Substitutions in a minibinder against an Alteromonadaceae lipoprotein

Target, a lipoprotein from Alteromonadaceae: MNKKLLITAVLTSAFLMACSKPNPIHEAMESMGDTYKSLKQAETVADKQQLIAQLEEHVLFAKQQKVKAEDQANYDEGMEKLLGEIQAIKLALSQGNIENIKPQLKALHDIEEEYHELLGVEEH

Starting binder: MSEEEKAAEKARLLAMIRGLSAQADELRAQLRAAGNDSERQKALVEAIEEVSDQLDELRRQRRGL

Co-folded model of the target and the binder:
Amino acid sequence: MNKKLLITAVLTSAFLMACSKPNPIHEAMESMGDTYKSLKQAETVADKQQLIAQLEEHVLFAKQQKVKAEDQANYDEGMEKLLGEIQAIKLALSQGNIENIKPQLKALHDIEEEYHELLGVEEH
Amino acid sequence: MSEEEKAAEKARLLAMIRGLSAQADELRAQLRAAGNDSERQKALVEAIEEVSDQLDELRRQRRGL
């Protein structure tokens, strides 16, 4: 076997590993944040319905992930509260009640803040 | 305020935040259960907004320490 082939394969694999192994929890959290920002900016019920469904998918994916054993209960609790509020928003949208959506979207933020406080993830 | 006094006040504010968060959780559960009862939905939204405003204030105070 040629040493040049082995060196090339190793370098290629290391590069691909650095690029192709995203942290699923970080990816899910980024997707949730991006979707939440879009949801706040959406102007129509139909756009909000599409975005809340996307948010739900991201939260369901995040909920399947494993964190440190000592954090798992608080992590799961946060994801469950987010799903509960998402169902409330879906219900409100199905009723055409867009005026009640603002406090419900605020609730998503409040739940995320509570999760961070319970896990002690604040910097400073 | 001393560092010990700041830590004690942060802990007190966190306990208040956790209590109000539990209230908000209960109100949100009631809102999910309200169905199409628009008067109950309105009352619950107003109550949730009041608790959320209190939480915002307490979190702002805690972050300022």

Every structure here, and every verdict on whether binding strengthens, weakens or holds, is computed rather than measured.

1. The candidate combines I17V in the binder's first helix with E49A and L55F in its second, for a predicted gain. L55 has no lasting target contact, whereas the broader F55 ring lies against target D110. Positions 17 and 49 remain marginal, and binder R18 gains salt bridges to target E77 and E114. The credit cannot be divided from this comparison, and all three substitutions enter the baseline.

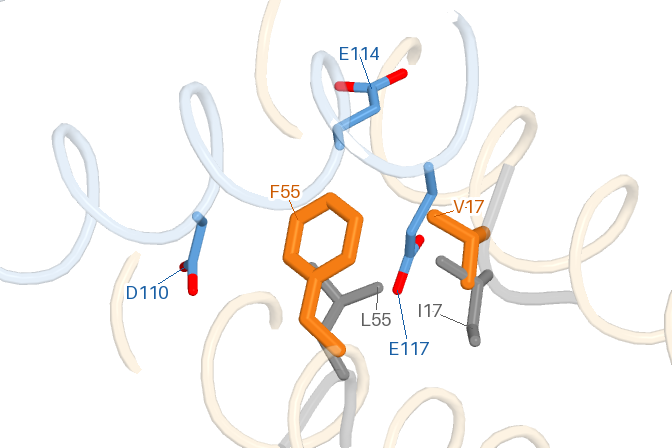
I17V and L55F near target D110, E114 and E117, with old side chains gray, new ones orange and target residues blue. Throughout, dashed lines are the polar contacts of just the one model drawn; the text goes by what most predictions agree on, which may be fewer bonds.

2. S21D and D25Q in the first helix, with S52H in the second, are predicted to be severely damaging. In the baseline, S21 hydrogen-bonds to target K81 and E114, D25 pairs with K81, and S52 hydrogen-bonds to K106 and D110. The candidate cannot be placed reliably on the target and is dropped. An acid beside E114, a lost charge pair or a ring replacing a small serine could each contribute.

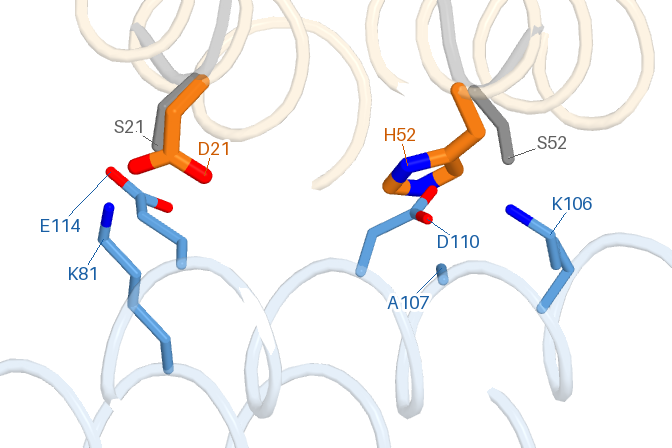
S52H and S21D, laid onto the baseline's pose, with target K81, K106, A107, D110 and E114.

3. R59N, in the second helix, is computed to be unfavorable. The arginine forms a salt bridge with target D110 and lies along E113 and E117. With asparagine, the binder's placement is uncertain. This acidic stretch probably favors a long, positive side chain, so R59 stays.

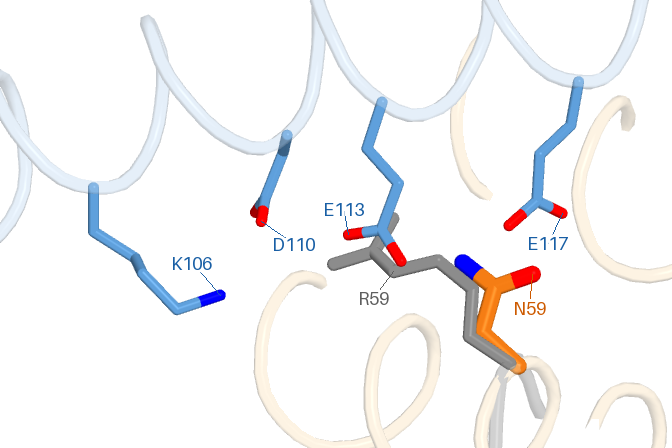
R59N with target K106, D110, E113 and E117.

4. Q41A, early in the second helix, is predicted to be tolerated. Glutamine hydrogen-bonds to target Q95 and N97, while alanine only grazes N100. Those bonds appear dispensable, perhaps because water serves these polar groups about as well. With no advantage, the substitution is not kept.

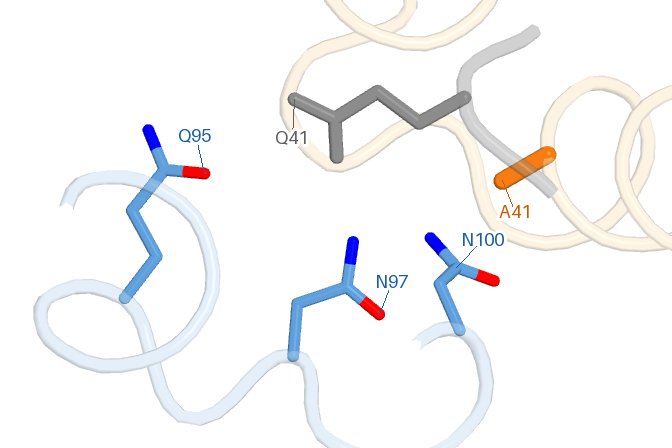
Q41A with target Q95, N97 and N100.

5. I48Q, in the second helix, leaves predicted binding about level. A faint contact with target A107 gives way to a hydrogen bond with E85. Elsewhere, binder R62 gains a salt bridge to target E117 and binder R18 loses its bridge to E77, so the changes may cancel. The baseline keeps I48.

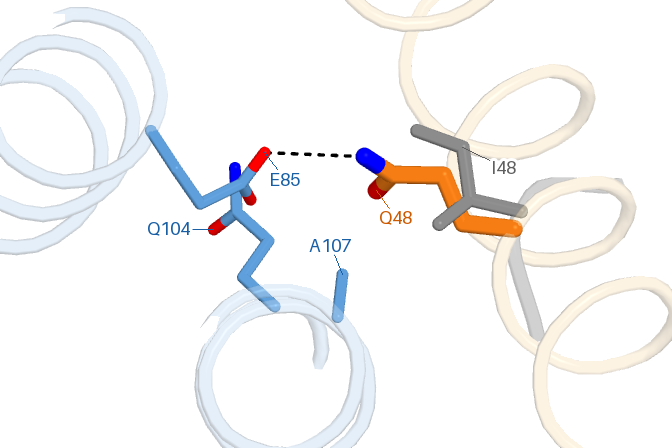
I48Q with target E85, Q104 and A107.

6. R18N in the first helix, with F55Q and R62Y in the second, brings a large predicted loss. Baseline R18 bridges to target E77 and E114 and rests on L118, F55 covers D110, and R62 only brushes E117. No dependable binding arrangement emerges, and the candidate is discarded. Removing positive charge and the F55 ring plausibly hurts, but no substitution is isolated.

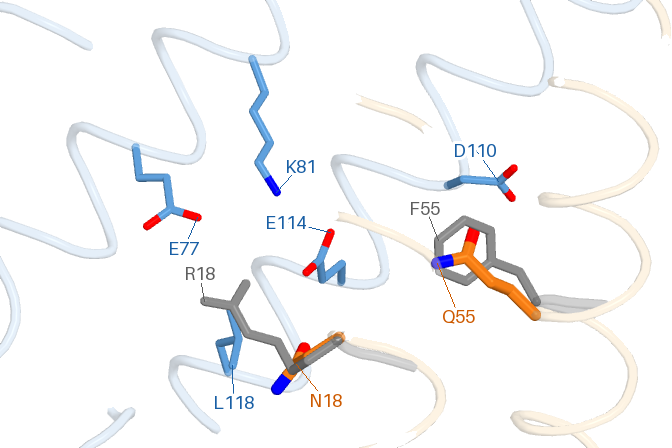
R18N and F55Q, laid onto the baseline's pose, with target E77, K81, D110, E114 and L118.

7. R32L, late in the first helix, is predicted to be strongly advantageous. Arginine only skims target G84 and A88, whereas leucine settles against Q87 and A88, and binder R28 now meets G84. Glycine and alanine leave a shallow, nonpolar patch on the target helix, which likely suits a compact hydrophobic group better than a flexible, charged one. L32 joins the baseline.

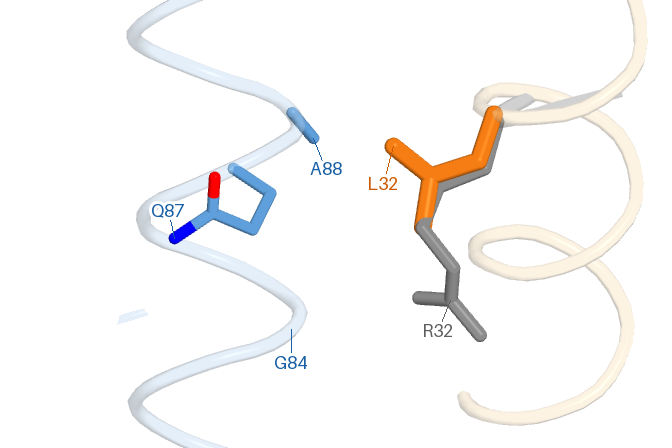
R32L with target G84, Q87 and A88.

8. N36Q, in the loop between the binder's helices, is computed to be neutral. Asparagine hydrogen-bonds to target Q95, while the longer glutamine makes only slight contact with it. This bond, too, seems to contribute little, and N36 remains.

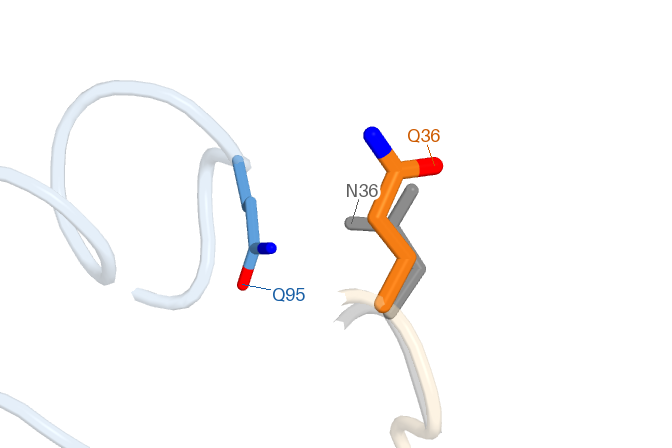
N36Q with target Q95.

9. For V17L, in the first helix, the prediction is a large loss. Valine lightly contacts target E114, and leucine lightly contacts E117, which hardly explains the result. Farther along, binder R28 loses target G84, L32 loses Q87, and the G35 backbone loses its hydrogen bond to Q95. The larger side chain may shift the helix and loosen its far end. V17 is retained.

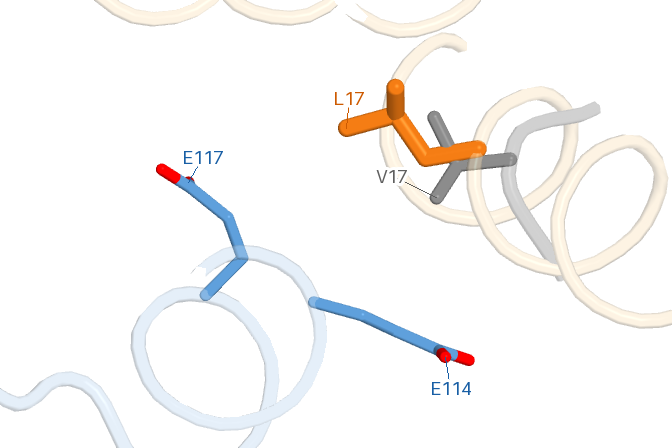
V17L with target E114 and E117.

10. D25Q, in the first helix, is predicted to be damaging on its own. Glutamine still lies against target K81 but cannot form aspartate's salt bridge, suggesting that the charge matters beyond simple contact. D25 stays. The loss is smaller than in candidate 2, hinting that the serine substitutions there add harm.

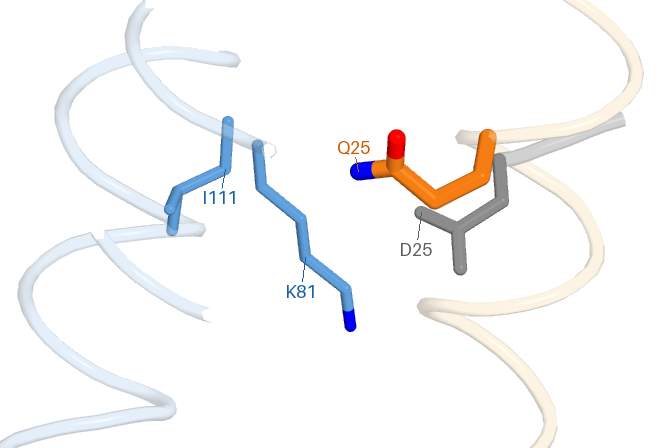
D25Q with target K81 and I111.

11. E39P, at the start of the second helix, makes no appreciable predicted difference. Neither residue has a persistent contact with the target, and a helix's first turn generally accommodates proline. The baseline is unchanged.

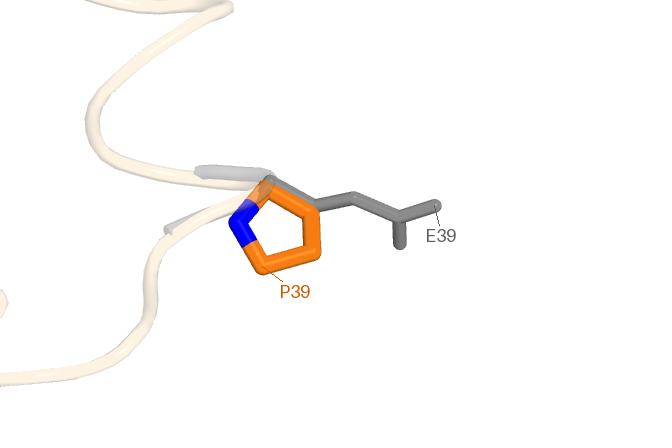
E39P, with no target residue close enough to be drawn.

12. V45I, in the second helix, is predicted to be tolerated. Both branched side chains sit against target N100, P103 and Q104, so the extra carbon finds no new partner. Binder Q41 loses its hydrogen bond to target N97 at no evident cost, consistent with candidate 4. V45 is kept.

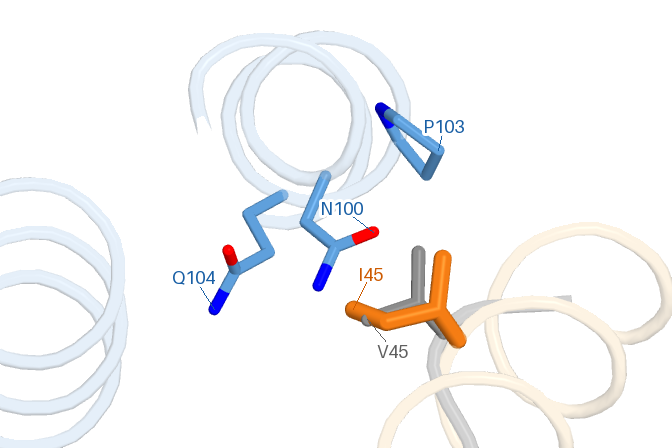
V45I with target N100, P103 and Q104.

13. Reverting the second helix with F55L is computed to be highly unfavorable. Leucine still reaches target D110 here, but binder S21 loses its hydrogen bond to K81 and binder R63 its salt bridge to E113. The broad ring may seat the binder in a way that leucine cannot. This single substitution supports a role for F55 in the gain of candidate 1, and F55 stays.

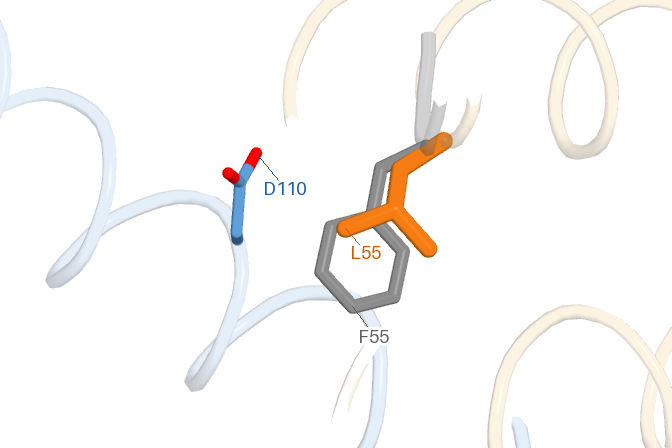
F55L with target D110.

14. Together, V17I in the first helix, N36Q in the loop and V45I in the second helix give a predicted loss. I17 lacks valine's light contact with target E114, and neighboring binder R18 loses its bonds to target E77 and Y115. Q36 gives up the hydrogen bond to Q95, while I45 keeps valine's partners. Since N36Q and V45I are each neutral alone, V17I is the likeliest cause, though a combined effect is possible. None is adopted.

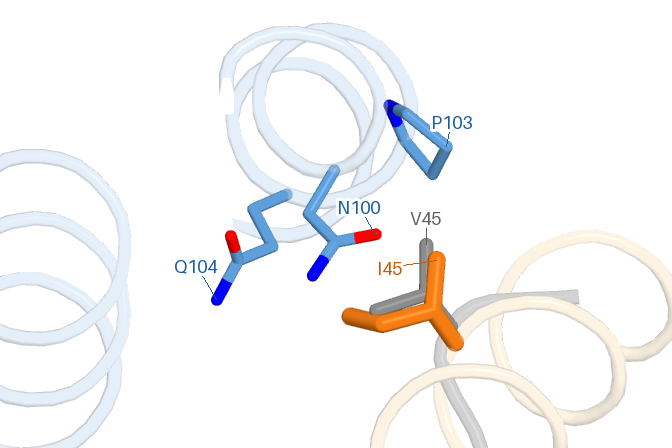
V45I, one of this candidate's substitutions, with target N100, P103 and Q104.

15. L31M, late in the first helix, has essentially no predicted effect. Leucine sits at the fringe of target A88, L91 and Q104, and methionine is just as loosely placed by L91, N100 and Q104. A flexible chain of similar size apparently fills this space no better, so it is not carried forward.

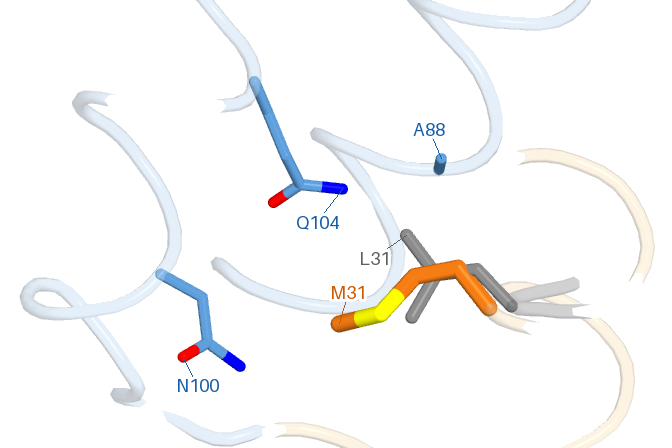
L31M with target A88, N100 and Q104.

16. L32Y, in the first helix, is predicted to be very damaging. Leucine's close fit to target Q87 and A88 dwindles to a glancing contact with A88. Taken with the earlier arginine, this suggests that the patch suits a compact aliphatic group and poorly accommodates a long charged chain or a rigid ring. L32 remains.

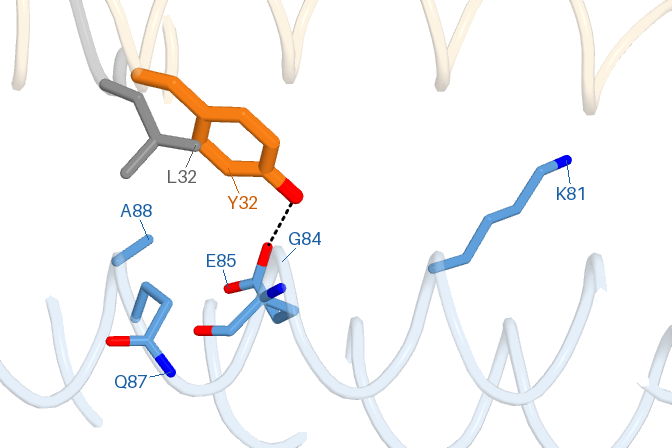
L32Y with target K81, G84, E85, Q87 and A88.

17. E3P at the start of the first helix, with V45I and A49E in the second, is computed to be neutral overall. Position 3 stays clear of the target, I45 keeps the same partners, and E49 leans on target P103 more than alanine does, while binder L32 loses target Q87. Alanine at 49 therefore seems inessential, unless opposing effects cancel. The baseline stands.

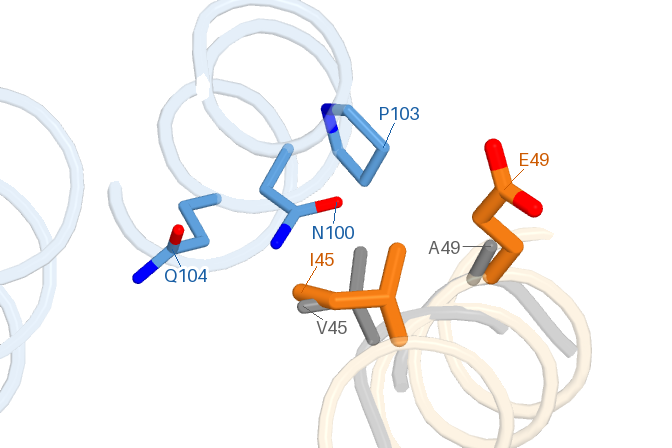
V45I and A49E with target N100, P103 and Q104.

18. L31Y, late in the first helix, is computed to be favorable. Where leucine is only loosely in contact, the tyrosine ring rests against target A88 and L91, and the residue hydrogen-bonds to N100. Binder R63 also gains a salt bridge to target E123. A larger nonpolar face with a polar tip plausibly fills a space that leucine and methionine leave open. Y31 enters the baseline.

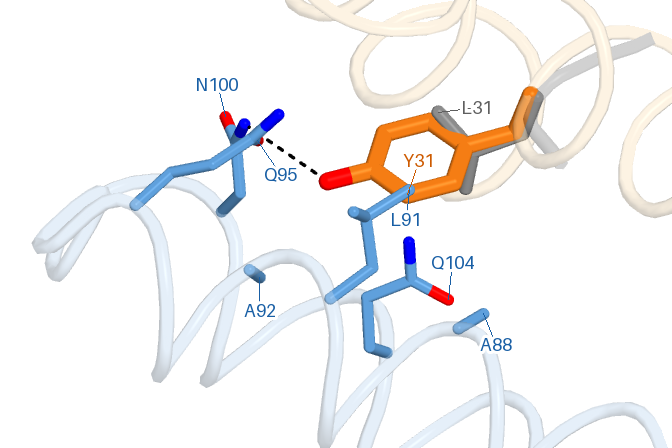
L31Y with target A88, L91, A92, Q95, N100 and Q104.

Candidate 18 is the best design overall. It carries I17V, L31Y, R32L, E49A and L55F, and has a confidently modelled interface and a large predicted gain over the start.

Final binder: MSEEEKAAEKARLLAMVRGLSAQADELRAQYLAAGNDSERQKALVEAIAEVSDQFDELRRQRRGL

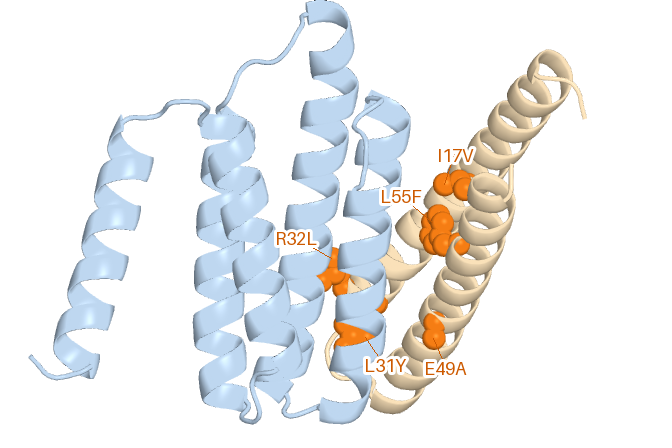
The final complex, with the target pale blue, the binder pale orange and side chains that differ from the start as orange spheres.

Against this target, the predictions favor close, well-sized nonpolar contacts supported by complementary charges. Near target Q87, A88 and L91, they favor leucine at binder position 32 and tyrosine at 31, where it also reaches N100. The same tyrosine is damaging at 32, so bulk has to match the site. Phenylalanine is preferred at binder 55, over target D110, and the small valine at 17, beside target E114.

The favored charges are an acid at binder 25 for target K81 and arginine at 59 for target D110 and E113. Binder R18, facing target E77 and E114, and the hydrogen-bonding serines at 21 and 52 also look worth keeping, although they are replaced only in combinations. Binder positions 36, 39, 41, 45 and 48 accept the substitutions tried singly, and gaining or losing a hydrogen bond among them changes little. The predictions argue against enlarging position 17, putting arginine or tyrosine at 32, removing the ring at 55, or neutralizing 25 or 59.